Shaping a Minibinder Around a Loop Tyrosine

A tyrosine in a surface loop marked the binding site on the target, a DUF2690 domain-containing protein from Streptomyces. Its partner was a helical minibinder of 63 residues. Nothing was measured in the laboratory, and all structures and binding effects were predicted by computation.

Target sequence: MALTVAVVGGVAPVLVSDWLAPDPSSCPGSGCGGKAPQSAGCDADAVSLEPPRDNPVRLMVRYNERCDAVWAKVIRARAGDKVTIRVAGGDAESEVVNYGRDQYTRMTYAPGSFTATACAVPSTQSPRTWTKYCTEAEPRSPWR

Starting binder sequence: GEFDPTNFNSDFKDMLERLEQRGNPEGAERLRRMARYAQPLSDEEQDRIFEQVYREAQALLAA

Co-folded model of the target and the binder:
């Protein structure tokens, strides 16, 4: 009698409830890391931190709290220049200006208390009149 | 929309991704080749070609 109950494996109930890992987070939401900001719907309502002085390529940090994400953008660079973003204790993204004068990185996860460093790095293939330029951002930065 | 040469690479990358997702990787690659052709040209000629590439990408996405 007791053997048949144990052997039937009638203990496969909602034990899968312990296996209900959270679904991968959505984007917009907390699953935006590594995704492109425009196609993910995170760019149009993002805010910017653009240092007003000594910013040779108009580097900015973009932030969208709805997406828990930051990324970096330049709009006055040249092909071969690079833009990077790194979140302290988190991930990093980088991109090279392939065409024209602008480029943006993919998003990096930036939950409520983040510190991010964005940099513009001049091309090694062509001379520039500027050197590596970086800025830091955090949730209380003067976003616009 | 209106073509913005200070945002071309950003707009273009998003449009190419959308073309590929809709099953048109050949269209995306053709546009990519046109943009590479423009790289050694003057800024003015680049912007003319990038505007044409932008409009063509819009047309392919509207089809």
């Amino acid at each position: 009698m007791a053997l048949t109950v144990a052997v039937v494996g009638g203990v496969a109930p909602v034990l899968v409830s312990d296996w209900l890992a959270p679904d991968p987070s959505s984007c917009p939401g907390s699953g935006c890391g590594g995704k492109a900001p425009q196609s993910a719907g995170c760019d149009a309502d993002a805010v910017s931190l653009e240092p007003p002085r000594d910013n040779p390529v108009r580097l900015m940090v973009r932030y969208n709290e709805r997406c828990d994400a930051v990324w970096a953008k330049v709009i006055r660079a040249r092909a071969g220049d690079k833009v990077t973003i790194r979140v302290a204790g988190g991930d990093a993204e980088s991109e090279v200006v392939n065409y024209g004068r602008d480029q943006y990185t993919r998003m990096t996860y930036a939950p409520g208390s983040f510190t991010a460093t964005a940099c513009a790095v001049p091309s090694t293939q062509s001379p520039r009149t500027w050197t590596k330029y970086c800025t830091e951002a955090e949730p209380r930065s003067p976003w616009r | 929309g209106e073509f913005d040469p200070t945002n071309f690479n950003s707009d273009f990358k998003d449009m190419l991704e959308r073309l590929e997702q809709r099953g048109n990787p050949e269209g995306a690659e053709r546009l990519r080749r046109m943009a590479r052709y423009a790289q050694p040209l003057s800024d003015e000629e680049q912007d003319r070609i990038f505007e044409q590439v932008y409009r063509e990408a819009q047309a392919l996405l509207a089809a």

The tyrosine, target Y99, lay against binder F8, N9, F12, A35, Q39 and F50. Nearby, binder residues 8 to 10 hydrogen-bonded to target D102, while binder D43 formed salt bridges with target R78 and R101, and binder D47 with R101. Each candidate was built from, and compared with, the best design so far, called the baseline. All replacements were in the binder.

The first candidate, with F8L, E17D and R32A, was predicted to bind worse. F8, in the first helix, had rested on target Y99, which R32 only grazed, while E17 had no lasting contact. Leucine may have been a poor substitute for a flat ring against tyrosine, but no reliable pose emerged to show this.

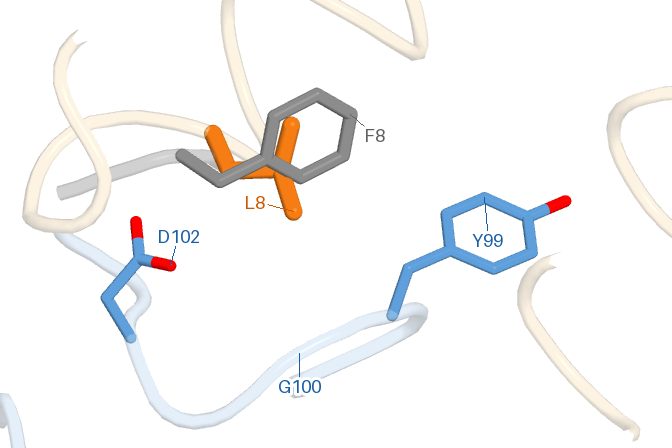
Binder F8L beside target Y99, G100 and D102, with the old side chain gray, the new one orange and target residues blue. Here and below, any dashes link polar atoms that lie close in one sampled model; the description keeps to bonds found in a majority of the models.

Combining N9Y, F12L, E17Y and F50V was expected to reduce affinity sharply. N9 had hydrogen-bonded to the backbone of target D102, and both phenylalanines had lain against Y99. The binder could no longer be placed with confidence, perhaps because a small polar group and both rings had gone at once.

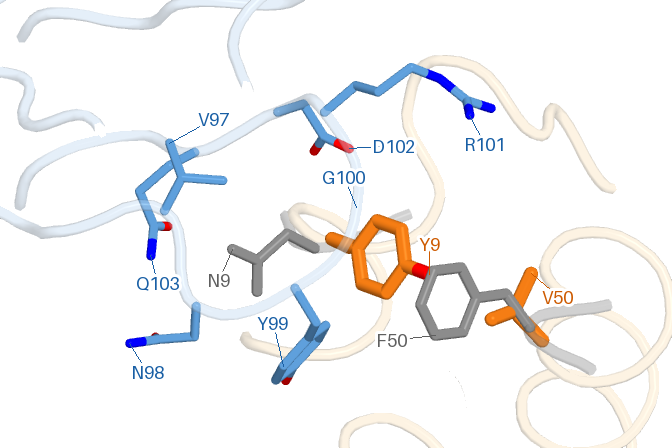
Binder N9Y and F50V with target residues V97 through Q103.

R32S with D47Y was expected to hurt. D47, in the third helix, had paired with target R101, and neutral tyrosine could not supply that charge. This seemed a likelier cause than the loss of R32's faint contact, although the new pose was uncertain.

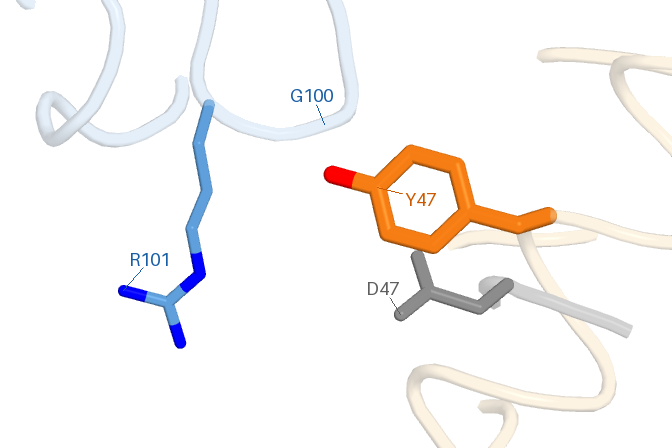
Binder D47Y near target G100 and R101.

The candidate carrying P5Y, F8W, D43K and F50W was expected to be a weaker binder. It enlarged a loop residue at the edge of the interface and the rings beside target Y99, and put a positive charge where D43 had met target R78 and R101. Crowding and repulsion were both plausible, with no dependable pose to distinguish them.

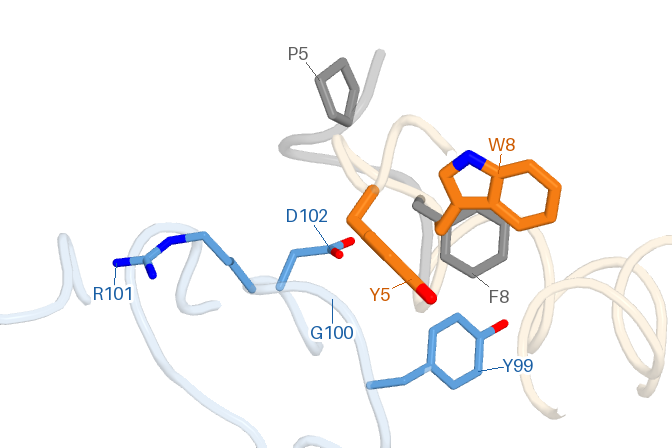
Binder F8W and P5Y with target Y99, G100, R101 and D102.

Affinity was predicted to fall with P5L, F12Y and K13R. P5 had scarcely reached the target, but F12 had contacted target Y99 and K13 had hydrogen-bonded to target Q103. The added hydroxyl or the broader arginine tip may have fitted badly, though the binder's position remained unresolved.

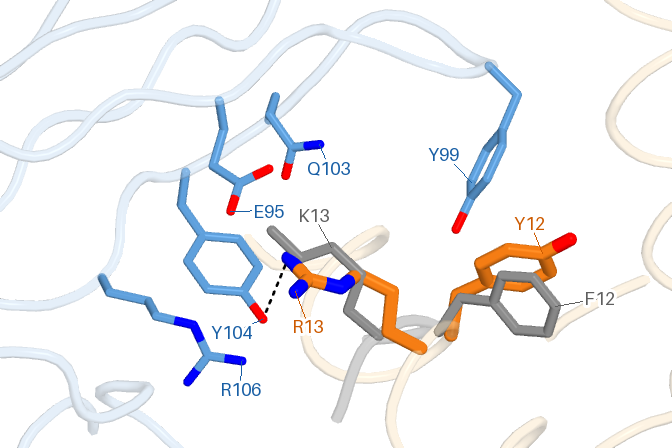
Binder K13R and F12Y with target E95, Y99, Q103, Y104 and R106.

N9Y, R36W and Q46Y together were expected to hurt binding, and yielded no trustworthy pose. R36 and Q46 had only brushed target Y99 and R101, respectively. N9 had been closely engaged with the target loop, so a bulky ring there was again a suspect.

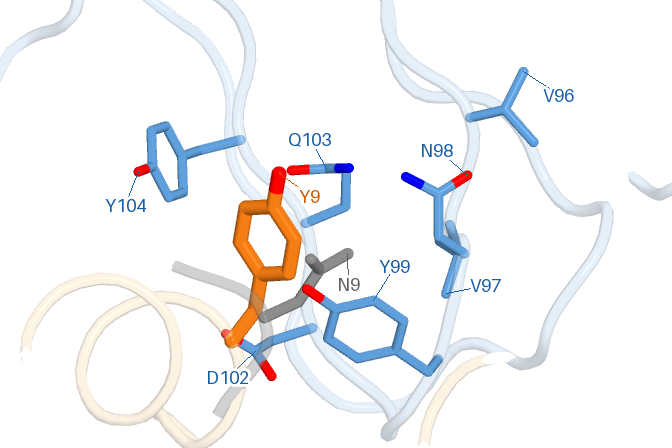
Binder N9Y among target V96 to Y99 and D102 to Y104.

With D11E and F12W, the binder was predicted to bind worse. Position 11 still grazed target Q38, and tryptophan still lay against target Y99. However, binder S10 lost its hydrogen bonds to target D102, even as D43 moved snugly against R101. The larger ring may have displaced the start of the first helix.

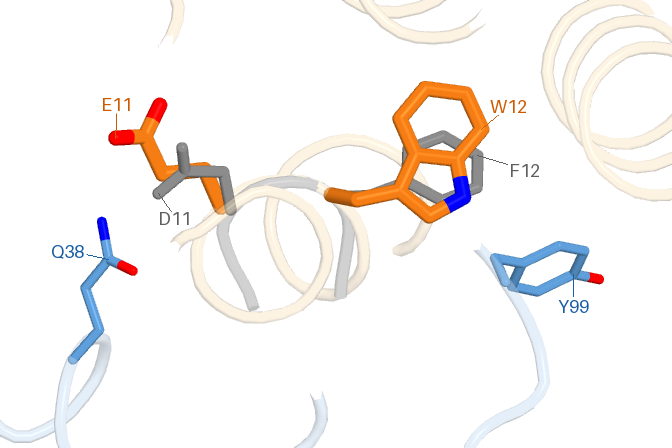
Binder F12W and D11E with target Y99 and Q38.

S10V, E17D and Q39L were expected to leave affinity about unchanged, and were not kept. Valine retained the backbone hydrogen bond to target D102 and the contact with Y104, but lacked serine's bonding hydroxyl. Leucine gave up target N98 and Y99 for A79, and position 17 stayed clear. Nonpolar contact may have offset the lost hydrogen bonds.

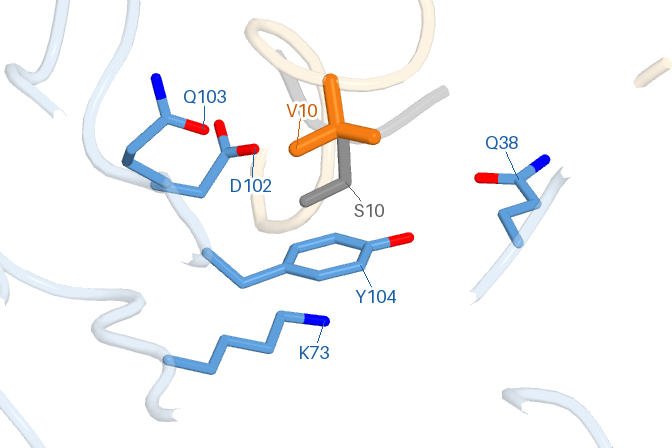
Binder S10V with target Q38, K73, D102, Q103 and Y104.

The pair L16I and Q58E was expected to enhance affinity, and became the baseline. Neither position held a steady target contact before or after, so the effect was presumably indirect. Binder N9 gained a hydrogen bond to the backbone of target Y99, and binder K13 switched from target Q103 to N98, while S10 left Y104.

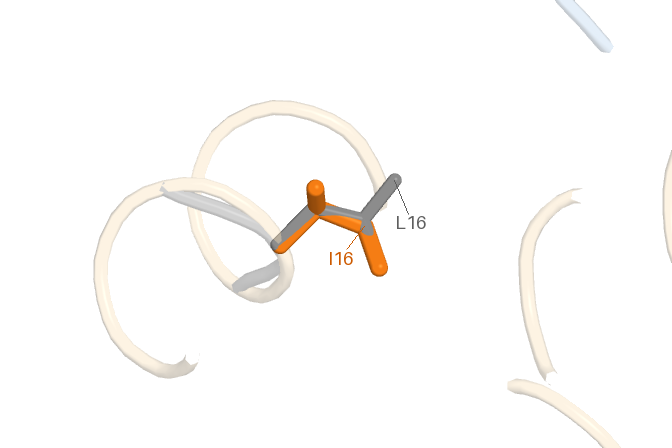
Binder L16I, with the old binder laid onto the new pose and no target residue near enough to draw.

Introducing N9M, R36M and Q46W was expected to give a much weaker binder. In this baseline, N9 bonded to the target backbone at Y99 and D102, R36 lay against Y99, and Q46 hydrogen-bonded to R101. Methionine could not reproduce asparagine's side-chain bonds, a possible reason why no convincing pose was found.

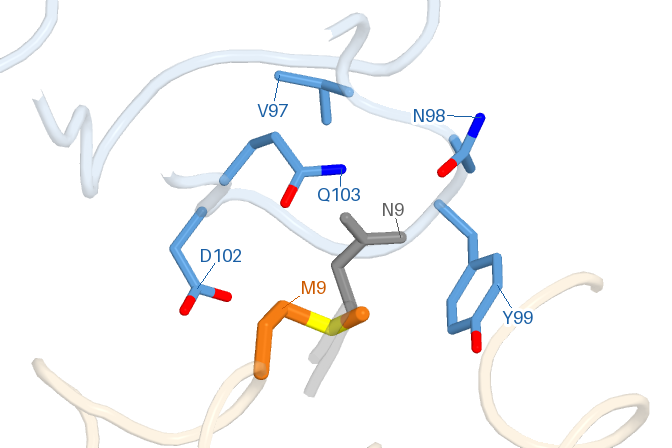
Binder N9M with target V97, N98, Y99, D102 and Q103.

S10T, R32S and Q46F were predicted to reduce affinity greatly. Threonine touched target Y104 but lost the bonds to D102, and serine hardly reached Y99. Phenylalanine lay against target G100 and R101 in place of glutamine's hydrogen bond. Binder K13 also let go of N98 and Y99, and the new packing apparently could not repay these losses.

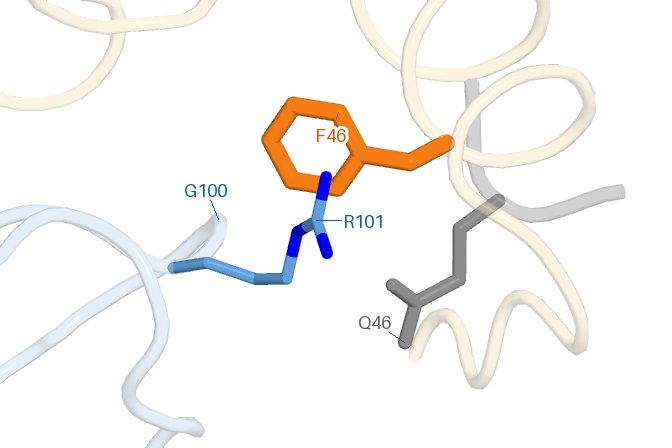
Binder Q46F beside target G100 and R101.

A candidate with R32D, R36E, D47F and F50M was predicted to bind far worse. The arginines of the second helix, both against target Y99, became acids, while the D47 salt bridge to R101 and the ring beside G100 were removed. The resulting pose was too uncertain to apportion blame.

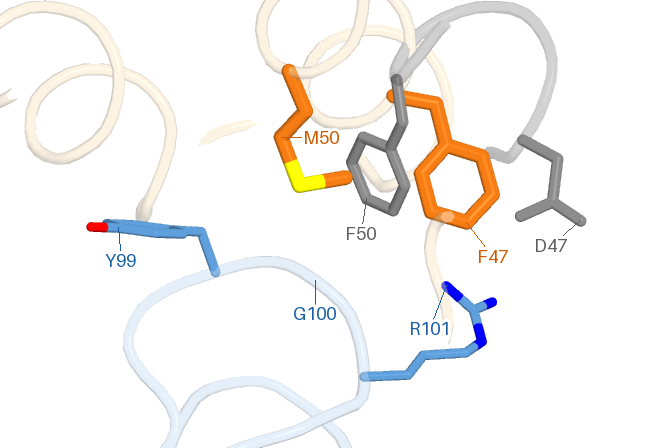
Binder F50M and D47F with target Y99, G100 and R101.

T6D, S10N, R30F and P40D were expected to help greatly, and all were carried forward. T6, in the loop before the first helix, had simply rested on target I75. Aspartate kept that contact and added a salt bridge to target R76 and a backbone hydrogen bond to K73, while binder N7 bonded to target Q38 and K73. N10 exchanged target D102 for a hydrogen bond to Q103 and contact with Y104. Positions 30 and 40 made no steady contact. An acid suited this basic patch, although its share of the gain was not isolated.

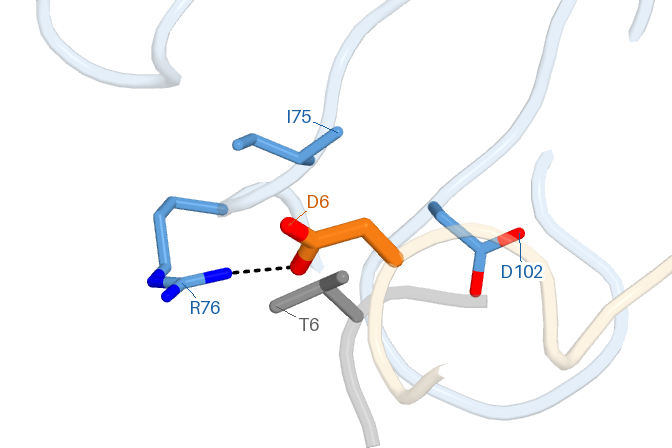
Binder T6D with target I75, R76 and D102.

F12I, M15Y and I49L were expected to reduce affinity. Isoleucine only skimmed target Y99, and positions 15 and 49 remained off the interface. Binder I16 and A35 closed against the tyrosine, but R32 lost its packing and hydrogen bond there. As with leucine earlier, an aliphatic side chain seemed unable to stand in for F12.

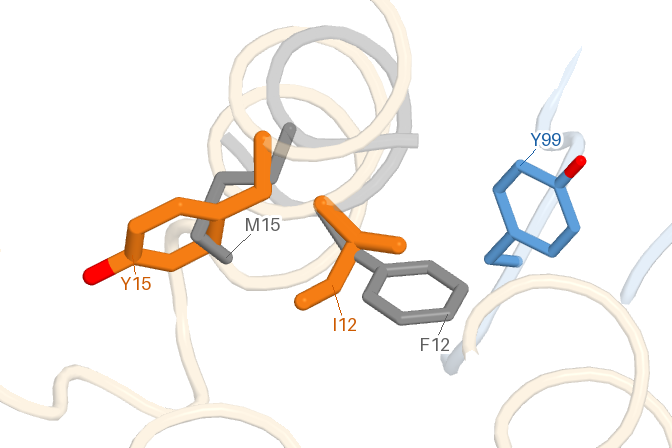
Binder F12I and M15Y with target Y99.

The set N10W, R36H, D43S and F50Y was expected to hurt severely, and no credible pose remained. It removed the amide bonded to target Q103 and the acid paired with R78 and R101, and altered side chains touching Y99 and G100. Lost charge pairing or tryptophan's bulk could each have contributed.

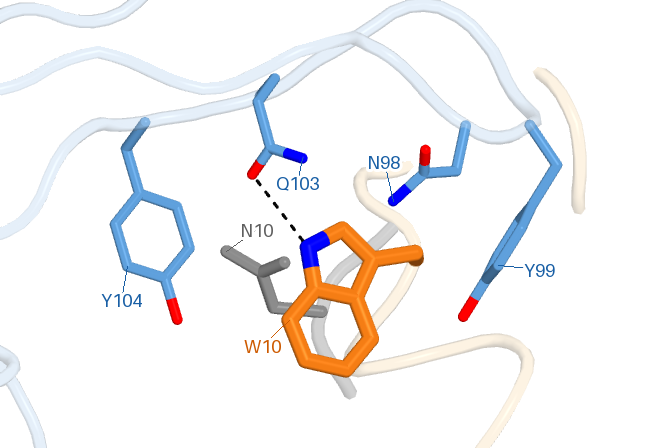
Binder N10W with target N98, Y99, Q103 and Y104.

D6N, N7D, N9Q and D43E were predicted to make a far weaker binder. N6 held target R76 by a hydrogen bond instead of a salt bridge. D7 paired with target K73 but approached the like charge of D102. The longer Q9 lost asparagine's bonds to the target backbone, and E43 paired with R76 instead of R78 and R101. Chemically modest replacements thus appeared to matter when they shifted a charge or an amide.

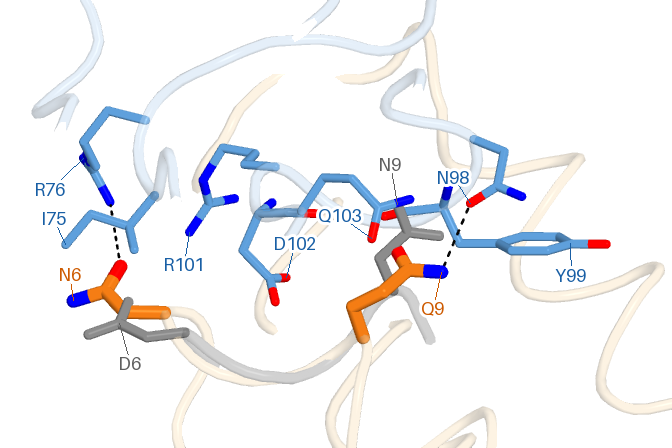
Binder N9Q and D6N with target I75, R76, N98, Y99 and R101 to Q103.

With E44D, F50N and A59E, all in the third helix, the candidate was predicted to bind better and was adopted. Asparagine only grazed target G100, where phenylalanine had packed, and the other positions had no steady contact. Binder Q39 and L41 gained backbone hydrogen bonds to target R78, and A35 met Y99, while R36 left Y99 and Q46 lost its bond to R101. The smaller residue may have let the binder settle differently. The ring at position 50, at least, was dispensable here.

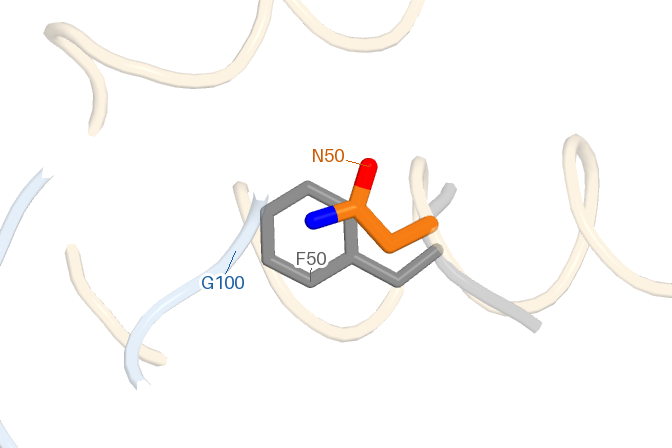
Binder F50N beside target G100.

This candidate was the best overall, expected to be a much stronger binder than the start, with a confidently modelled interface. It carried T6D, S10N, L16I, R30F, P40D, E44D, F50N, Q58E and A59E.

Final binder sequence: GEFDPDNFNNDFKDMIERLEQRGNPEGAEFLRRMARYAQDLSDDEQDRINEQVYREAEELLAA

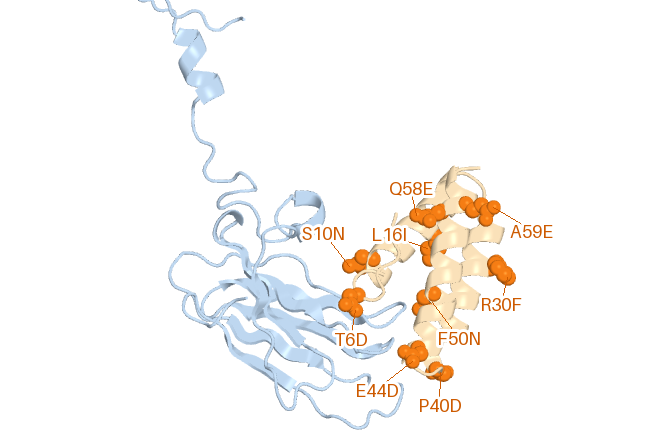
The final complex, with the target pale blue, the binder pale orange and side chains differing from the start as orange spheres.

The predictions favored enclosing target Y99 with phenylalanines at binder positions 8 and 12, supported by K13, I16, R32 and A35. They favored asparagine at 9, sized to bond to the target loop's backbone, and asparagine at 10 beside target Q103 and Y104. Aspartates at binder 6, 43 and 47 matched the target's arginines, R76, R78 and R101, while position 50 could be small and polar.

The changes to avoid, judged from replacements made only in groups, were longer or bulkier residues at 9, aliphatic residues or larger rings at 8 and 12, an acid at 7 near target D102, and removal or lengthening of the aspartates facing the arginines.